Changing a minibinder against CbiX, one trial at a time

The target was CbiX, a cobalamin biosynthesis protein from a Deltaproteobacteria bacterium; the sequence used may represent one domain. Its site combined loops and helices, with many acidic side chains among histidines and nonpolar residues. The binder was a helical protein of 79 residues.

Target sequence: MTPATTSSPEDSPARSRRGLVILDHGARDDAANSQLAALADAIARQRPGWLVRHAHMELAEPDLDQAIDSLVRSGVSEIFVHLHFLGSGFHVRESIPELVDTARIRHPGIEIETSDPLGDDPLLADIVLARLDARTGRGENT

Starting binder: GIEGMTFDEFKAEYGGEIRRAYLASRAASSGDEYSDADFLYAALRRSYRNYRASDNPEYKRAQIRYVRKEFLRWRRSQQ

A model of the two together, with the target as the first chain:
Amino acid sequence: MTPATTSSPEDSPARSRRGLVILDHGARDDAANSQLAALADAIARQRPGWLVRHAHMELAEPDLDQAIDSLVRSGVSEIFVHLHFLGSGFHVRESIPELVDTARIRHPGIEIETSDPLGDDPLLADIVLARLDARTGRGENT
Amino acid sequence: GIEGMTFDEFKAEYGGEIRRAYLASRAASSGDEYSDADFLYAALRRSYRNYRASDNPEYKRAQIRYVRKEFLRWRRSQQ
Repeated sequence: MTPATTSSPEDSPARSRRGLVILDHGARDDAANSQLAALADAIARQRPGWLVRHAHMELAEPDLDQAIDSLVRSGVSEIFVHLHFLGSGFHVRESIPELVDTARIRHPGIEIETSDPLGDDPLLADIVLARLDARTGRGENT
Repeated sequence: GIEGMTFDEFKAEYGGEIRRAYLASRAASSGDEYSDADFLYAALRRSYRNYRASDNPEYKRAQIRYVRKEFLRWRRSQQ
């Protein structure tokens, strides 16, 4: 059965606010952590309808709970967690599901989904080929 | 075994070992390759804080499950 939504436009504040978390392992090296933050900022600029946060599992703030709490305080009802990991190692398979479960327990009214890791994306080959095709060595950093 | 422990029991039994591994990593200080011990210690501290701060039994169990998994992974990497 496909229930029809019957609310009038004036009765419903938009529930279209959506959150994205860019999650990695985290590092002691601030330069590595800043690179993740810069990626989150770049994505936010290209998707102004999304609230975007970066997060680290450990070793640096914000952690996943902090990023999710921030999105929820901002009125987000749906959260997508991008796993910024090249492979499905122990942390992707075992640790991150536990962290996401703790977030679901804290926020039972919020829809939280996770990506596959970055390395599973078929576009990764395209990225490598584009770098190969850039013969000048002038990969533009903007 | 380890799976039957409360978080308080786990910390009492293994917290010293984890802290010593962290301190050894910091004493080596010239490299950044010792993130496994640092990661585990950070996970222990954060998760125990969350465990102590909550009255929700499901949330408390999730905190210990996470740390146990990280600890067992770390222990296997030391063999």

All structures and binding effects described here came from computation, not experiment. Each trial changed the parent sequence, meaning the best binder up to that point, and was compared with it. Changes always refer to binder residues.

1. S47R replaced a serine in the binder's second helix that had no steady contact with the target. The calculation favored the change. The arginine formed salt bridges with target E58 and D65, probably because its long, positive side chain could reach acids that serine could not. S47R entered the parent sequence.

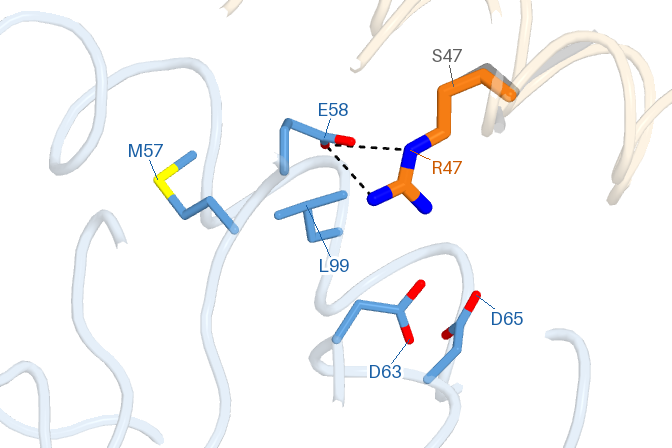
S47R near target E58, D63 and D65, with the old side chain in gray, the new one in orange and target residues in blue. The close-ups each come from a single predicted structure, whose polar contacts are dashed; a bond that most other predictions lack is treated as absent in the text.

2. R46W+R73L removed two arginines: binder R46 had salt bridges with target E58 and D63, and binder R73 lay against target F90. The variant came out far behind in the prediction and could not be placed reliably. Losing a positive charge beside the acids was a plausible cause, though the two effects could not be separated.

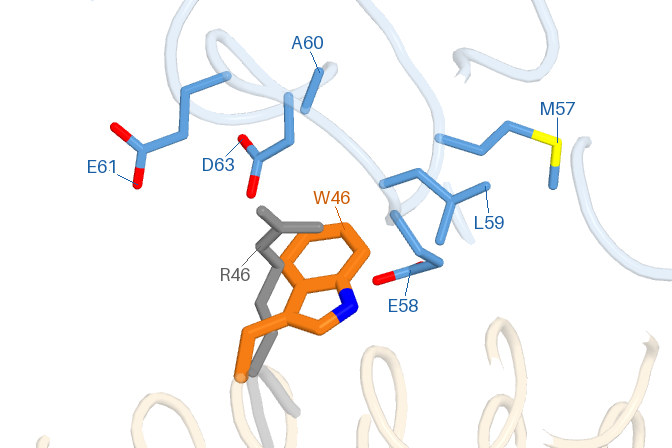
R46W near target E58, E61 and D63, with the variant laid onto the earlier pose.

3. E58I changed the binder's own E58, in its third helix, which rested against target I105. The calculation strongly disfavored it, and no dependable binding arrangement emerged. Isoleucine branches close to the backbone and may have fitted this helical position poorly, but the contacts did not establish a cause.

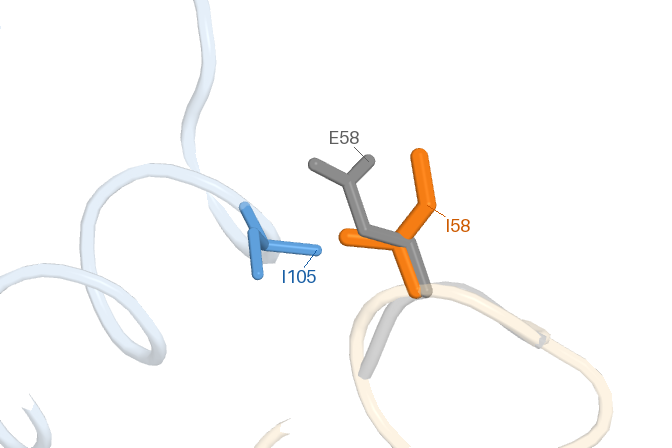
E58I beside target I105, with the variant laid onto the earlier pose.

4. F39D altered a phenylalanine in the second helix that nestled among target H25, M57, E58, L59 and H91. The modelled interaction got much weaker. Aspartate hydrogen-bonded to both histidines but lost touch with target M57, E58 and L59. Those polar bonds apparently could not replace a ring filling a partly nonpolar pocket.

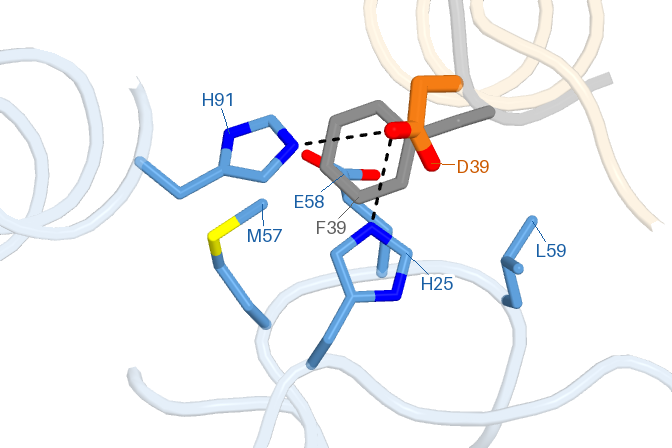
F39D among target H25, M57, E58, L59 and H91.

5. D32R reversed the charge of a binder loop residue that sat against the similarly charged target D29. The variant was predicted to bind far more weakly, and its position on the target was uncertain. Removing a like-charge pair would ordinarily be expected to help, so the contacts left this result unexplained.

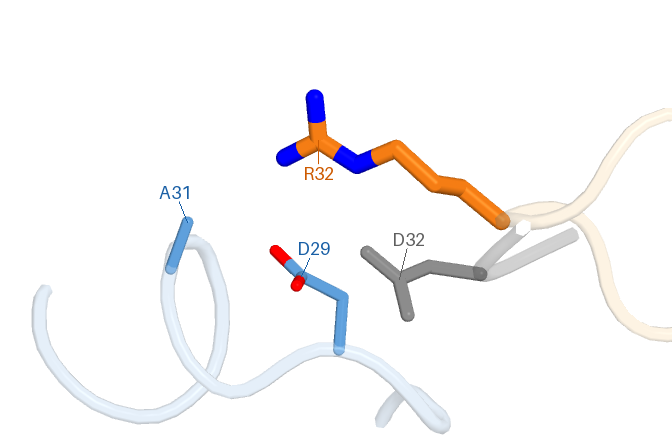
D32R near target D29 and A31, with the variant laid onto the earlier pose.

6. E70Y replaced a glutamate in the third helix that hydrogen-bonded to target H91 and S95. It came out behind in the prediction. Tyrosine kept those bonds and added contact with target F90, but binder K69 lost its salt bridge to target E94. The larger ring may have unsettled its neighbor.

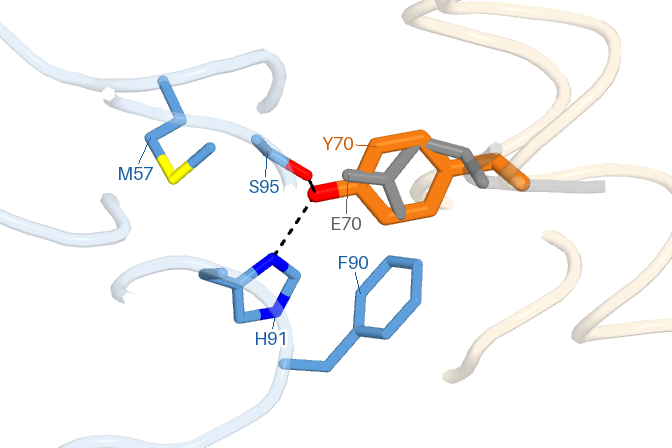
E70Y beside target F90, H91 and S95.

7. A43Y put a large ring in place of a small side chain lying against target E58. The modelled interaction weakened sharply, with no trustworthy placement of the binder. The second helix probably approached the target too closely here to leave room for tyrosine.

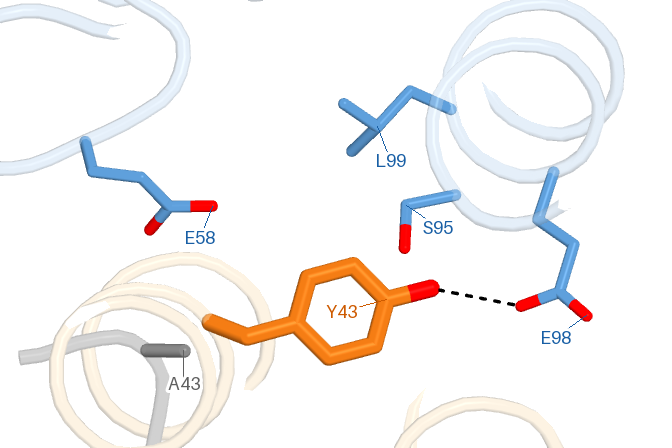
A43Y with target E58, S95, E98 and L99.

8. N50R changed an asparagine in the second helix that only grazed target D65. This variant was predicted to bind more tightly. The arginine made salt bridges with target D63 and D65, likely extending the charge match already supplied by binder R46 and R47. The parent sequence now carried S47R+N50R.

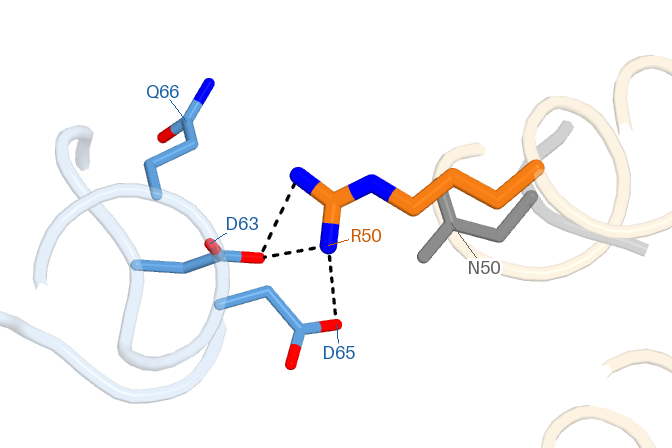
N50R near target D63, D65 and Q66.

9. F39Y added a hydroxyl to the ring seated among target H25, M57, E58, L59 and H91. The prediction was essentially unchanged. Tyrosine touched the same residues, although binder E70 lost its hydrogen bond to target H91. The pocket seemed to accept either ring, and the parent sequence kept phenylalanine.

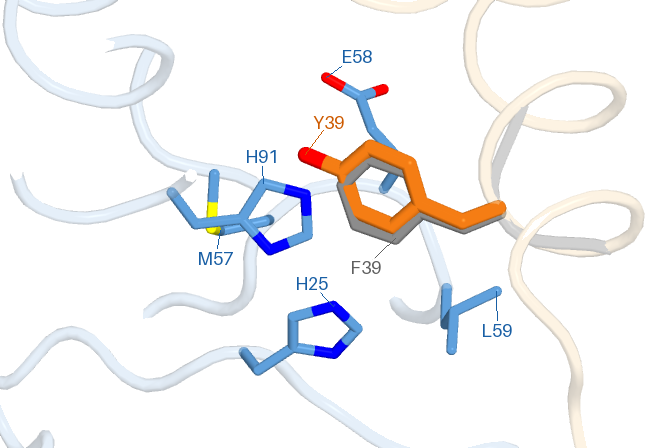
F39Y among target H25, M57, E58, L59 and H91.

10. D38E+F39Y combined that ring change with a longer acid at binder D38, which had a salt bridge to target R28. The pair came out about level in the prediction. Glutamate kept the bridge and tyrosine kept the pocket contacts, suggesting that both preserved the chemistry that mattered. Neither was carried forward.

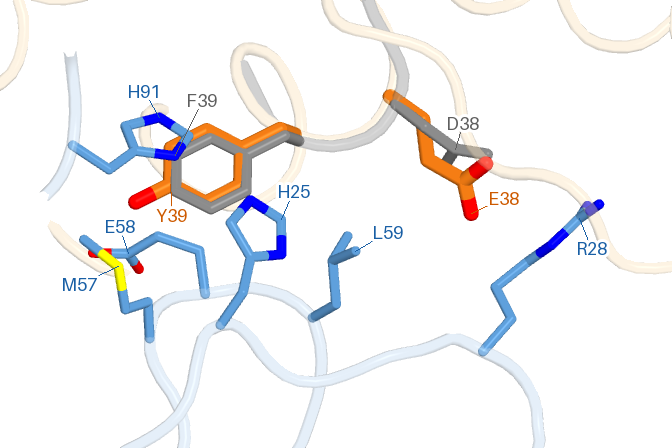
D38E+F39Y with target H25, R28, M57, L59 and H91.

11. R46K+Y66N altered both contacting helices. Binder R46 bridged to target E58 and D63 and hydrogen-bonded to the backbone of target M57 and E58. Binder Y66 hydrogen-bonded to target E58 and lay against target S95, E98 and L99. The pair was heavily disfavored by the calculation, which found no convincing arrangement. Lysine offers fewer hydrogen-bond donors than arginine, and asparagine covers less surface than tyrosine; either might have been responsible.

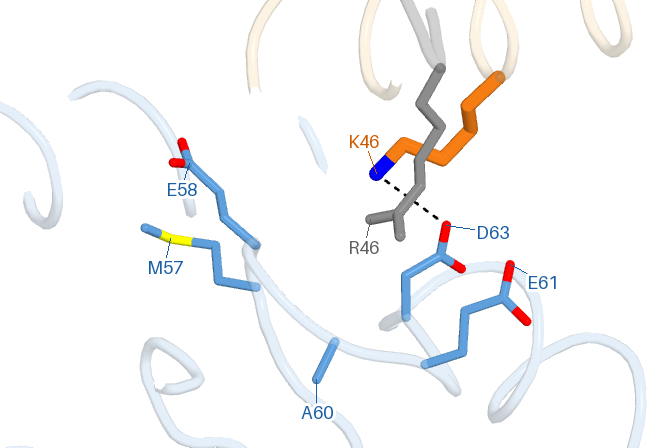
R46K near target M57, E58, E61 and D63.

12. F39R+R46K replaced the ring in the pocket around target M57 and L59, along with the arginine bridging to target E58 and D63. Predicted binding was much weaker. Lysine kept both bridges but lost the bond to the target E58 backbone, while binder R39 hydrogen-bonded to target H25 and lost contact with target M57 and H91. As in trial 4, a charge may have suited the pocket poorly, though neither change was tested alone.

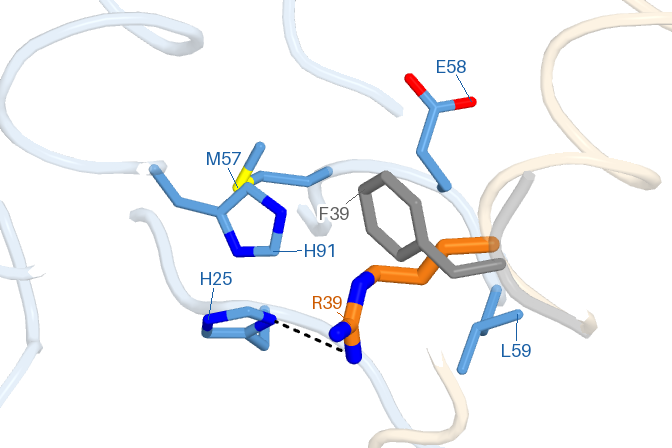
F39R among target H25, M57, E58, L59 and H91.

13. E58A+Q63L changed two residues of the third helix: binder E58 rested on target I105, and binder Q63 only brushed target T102. The modelled interaction got stronger. Alanine made little contact with target I105, leucine settled against target T102, and binder Y59 gained a hydrogen bond to target D65. A snugger nonpolar fit or less negative charge facing an acidic target could have helped, but neither change could be credited alone. Both joined the parent sequence.

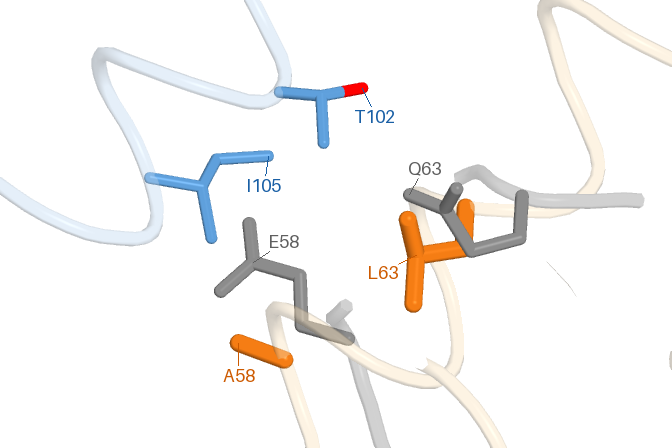
E58A+Q63L beside target T102 and I105.

14. A62R enlarged an alanine that sat against target T102. The variant fell far behind in the prediction. Arginine gained a salt bridge to target D101, but binder R65 lost its own bridge to that acid, and binder L63 left target T102. The new side chain seemingly displaced useful neighbors.

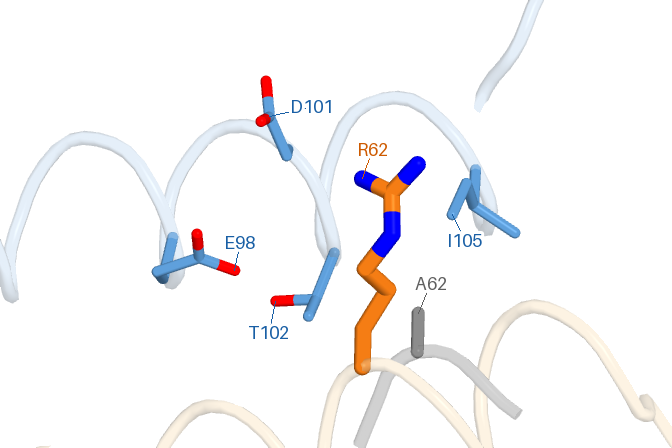
A62R near target E98, D101, T102 and I105.

15. D32N+E70K removed two binder acids: D32 touched target R28 and D29, and E70 hydrogen-bonded to target H91 and S95. The calculation disfavored the pair by a wide margin. Asparagine stayed against target D29, while lysine kept only the bond to target S95. Binder R46 and R47 also lost salt bridges to target E58 and D63, respectively, suggesting a wider disturbance that could not be assigned to either change.

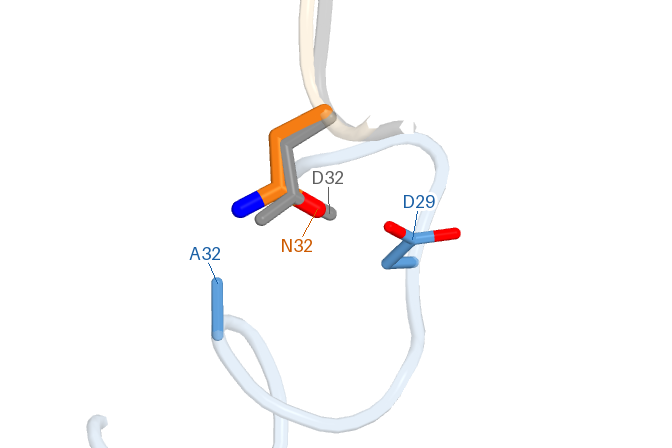
D32N near target D29 and A32, with the old binder laid onto the new pose.

16. L63Y exchanged the leucine lying against target T102 for an aromatic residue. The variant was predicted to bind much more weakly. Tyrosine still touched target T102, but binder Y59 lost its hydrogen bond to target D65, and binder F39 lost contact with target H25. The extra bulk may have shifted how the helices sat.

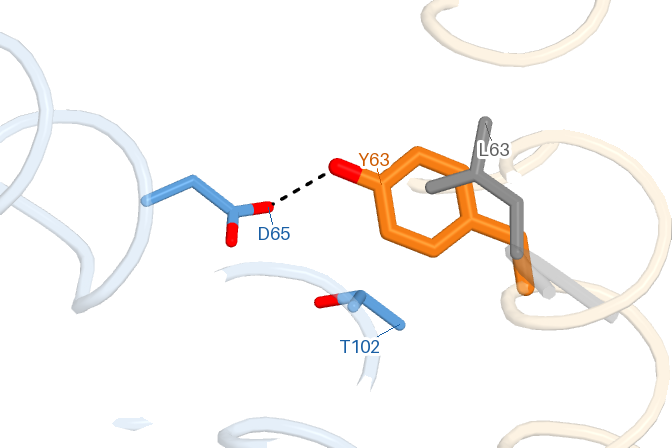
L63Y near target D65 and T102.

17. E33G+A42Y changed a loop glutamate that skimmed target R28 and a second-helix alanine that skimmed target E58. The modelled interaction got weaker. Glycine made a backbone-to-backbone hydrogen bond with target R28, and tyrosine reached target E58 and L59, but binder Y34 lost its bond to target H25. Either loop flexibility or added bulk might have outweighed the gains.

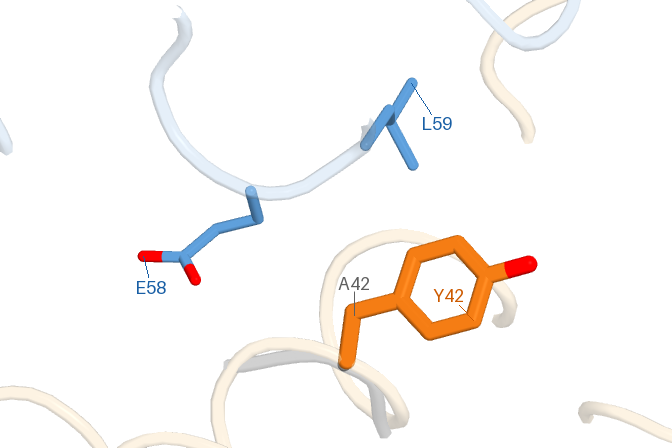
A42Y beside target E58 and L59.

18. R65Q neutralized a third-helix arginine with salt bridges to target E98 and D101. The change was disfavored by the calculation. Glutamine still touched and hydrogen-bonded to target E98, but a neutral amide was probably a poorer partner for these acids than a positive charge.

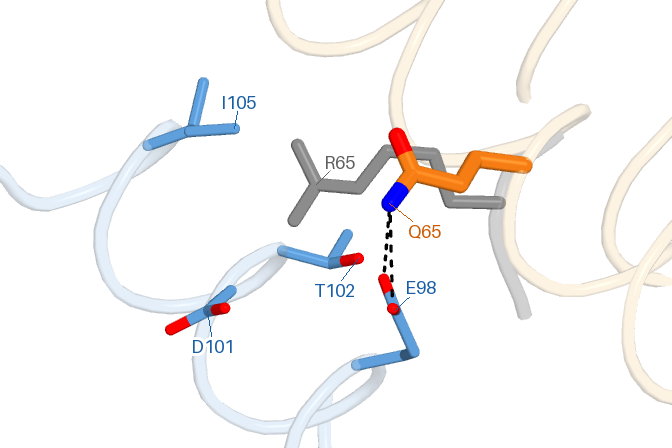
R65Q near target E98, D101, T102 and I105.

19. Y34S+Y66F changed two tyrosines. Binder Y34, in the loop, hydrogen-bonded to target H25 and touched target R28 and L59; binder Y66 hydrogen-bonded to target E58 and touched target M57, S95 and L99. The prediction put the pair far behind. Serine made no lasting contact, and phenylalanine stayed against target S95 and L99 but lost target M57 and E58. Both losses may have contributed.

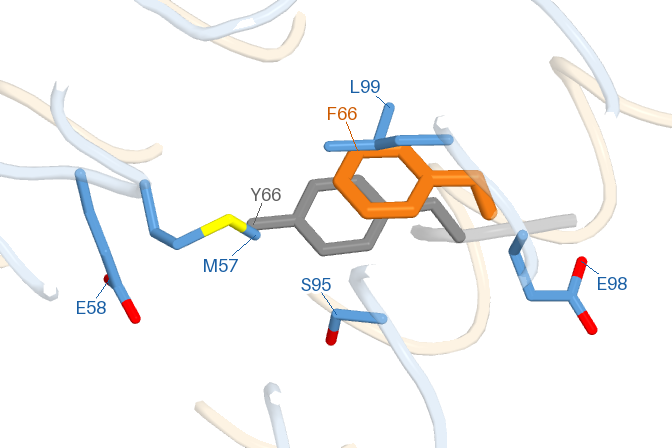
Y66F among target M57, E58, S95, E98 and L99.

The best design was the parent sequence established in trial 13, carrying S47R+N50R+E58A+Q63L. It came out far ahead of the starting binder in the prediction, and its interface was modelled with confidence.

Final binder: GIEGMTFDEFKAEYGGEIRRAYLASRAASSGDEYSDADFLYAALRRRYRRYRASDNPAYKRALIRYVRKEFLRWRRSQQ

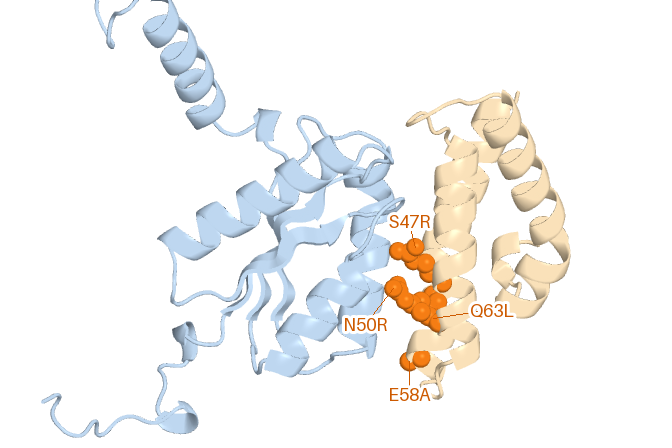
The final complex, with the target in pale blue, the binder in pale orange and side chains that differ from the start as orange spheres.

Against this target, the predictions favored positive charge facing the acidic patches. Binder R46, R47 and R50 met target E58, D63 and D65, while binder R65 and K69 met target E94, E98 and D101. On the binder's other charged contacts, they accepted aspartate or glutamate at position 38, opposite target R28, and preferred glutamate at 70, beside target H91 and S95.

They also favored an aromatic ring, phenylalanine or tyrosine, at binder position 39, in the pocket around target H25, M57 and L59. Binder Y34 and Y66 supplied both surface contact and hydrogen bonds, though they were changed only in pairs. Near target T102 and I105, the preferred binder combined alanine at 58 and 62 with leucine at 63, alongside Y59.

The predictions argued against a charge at binder position 39, isoleucine at 58, arginine at 32, and extra bulk at 43, 62 or 63. New contacts were often predicted not to pay when existing ones were lost, and the clearest single gains came from placing arginine where a short side chain had left target acids within reach.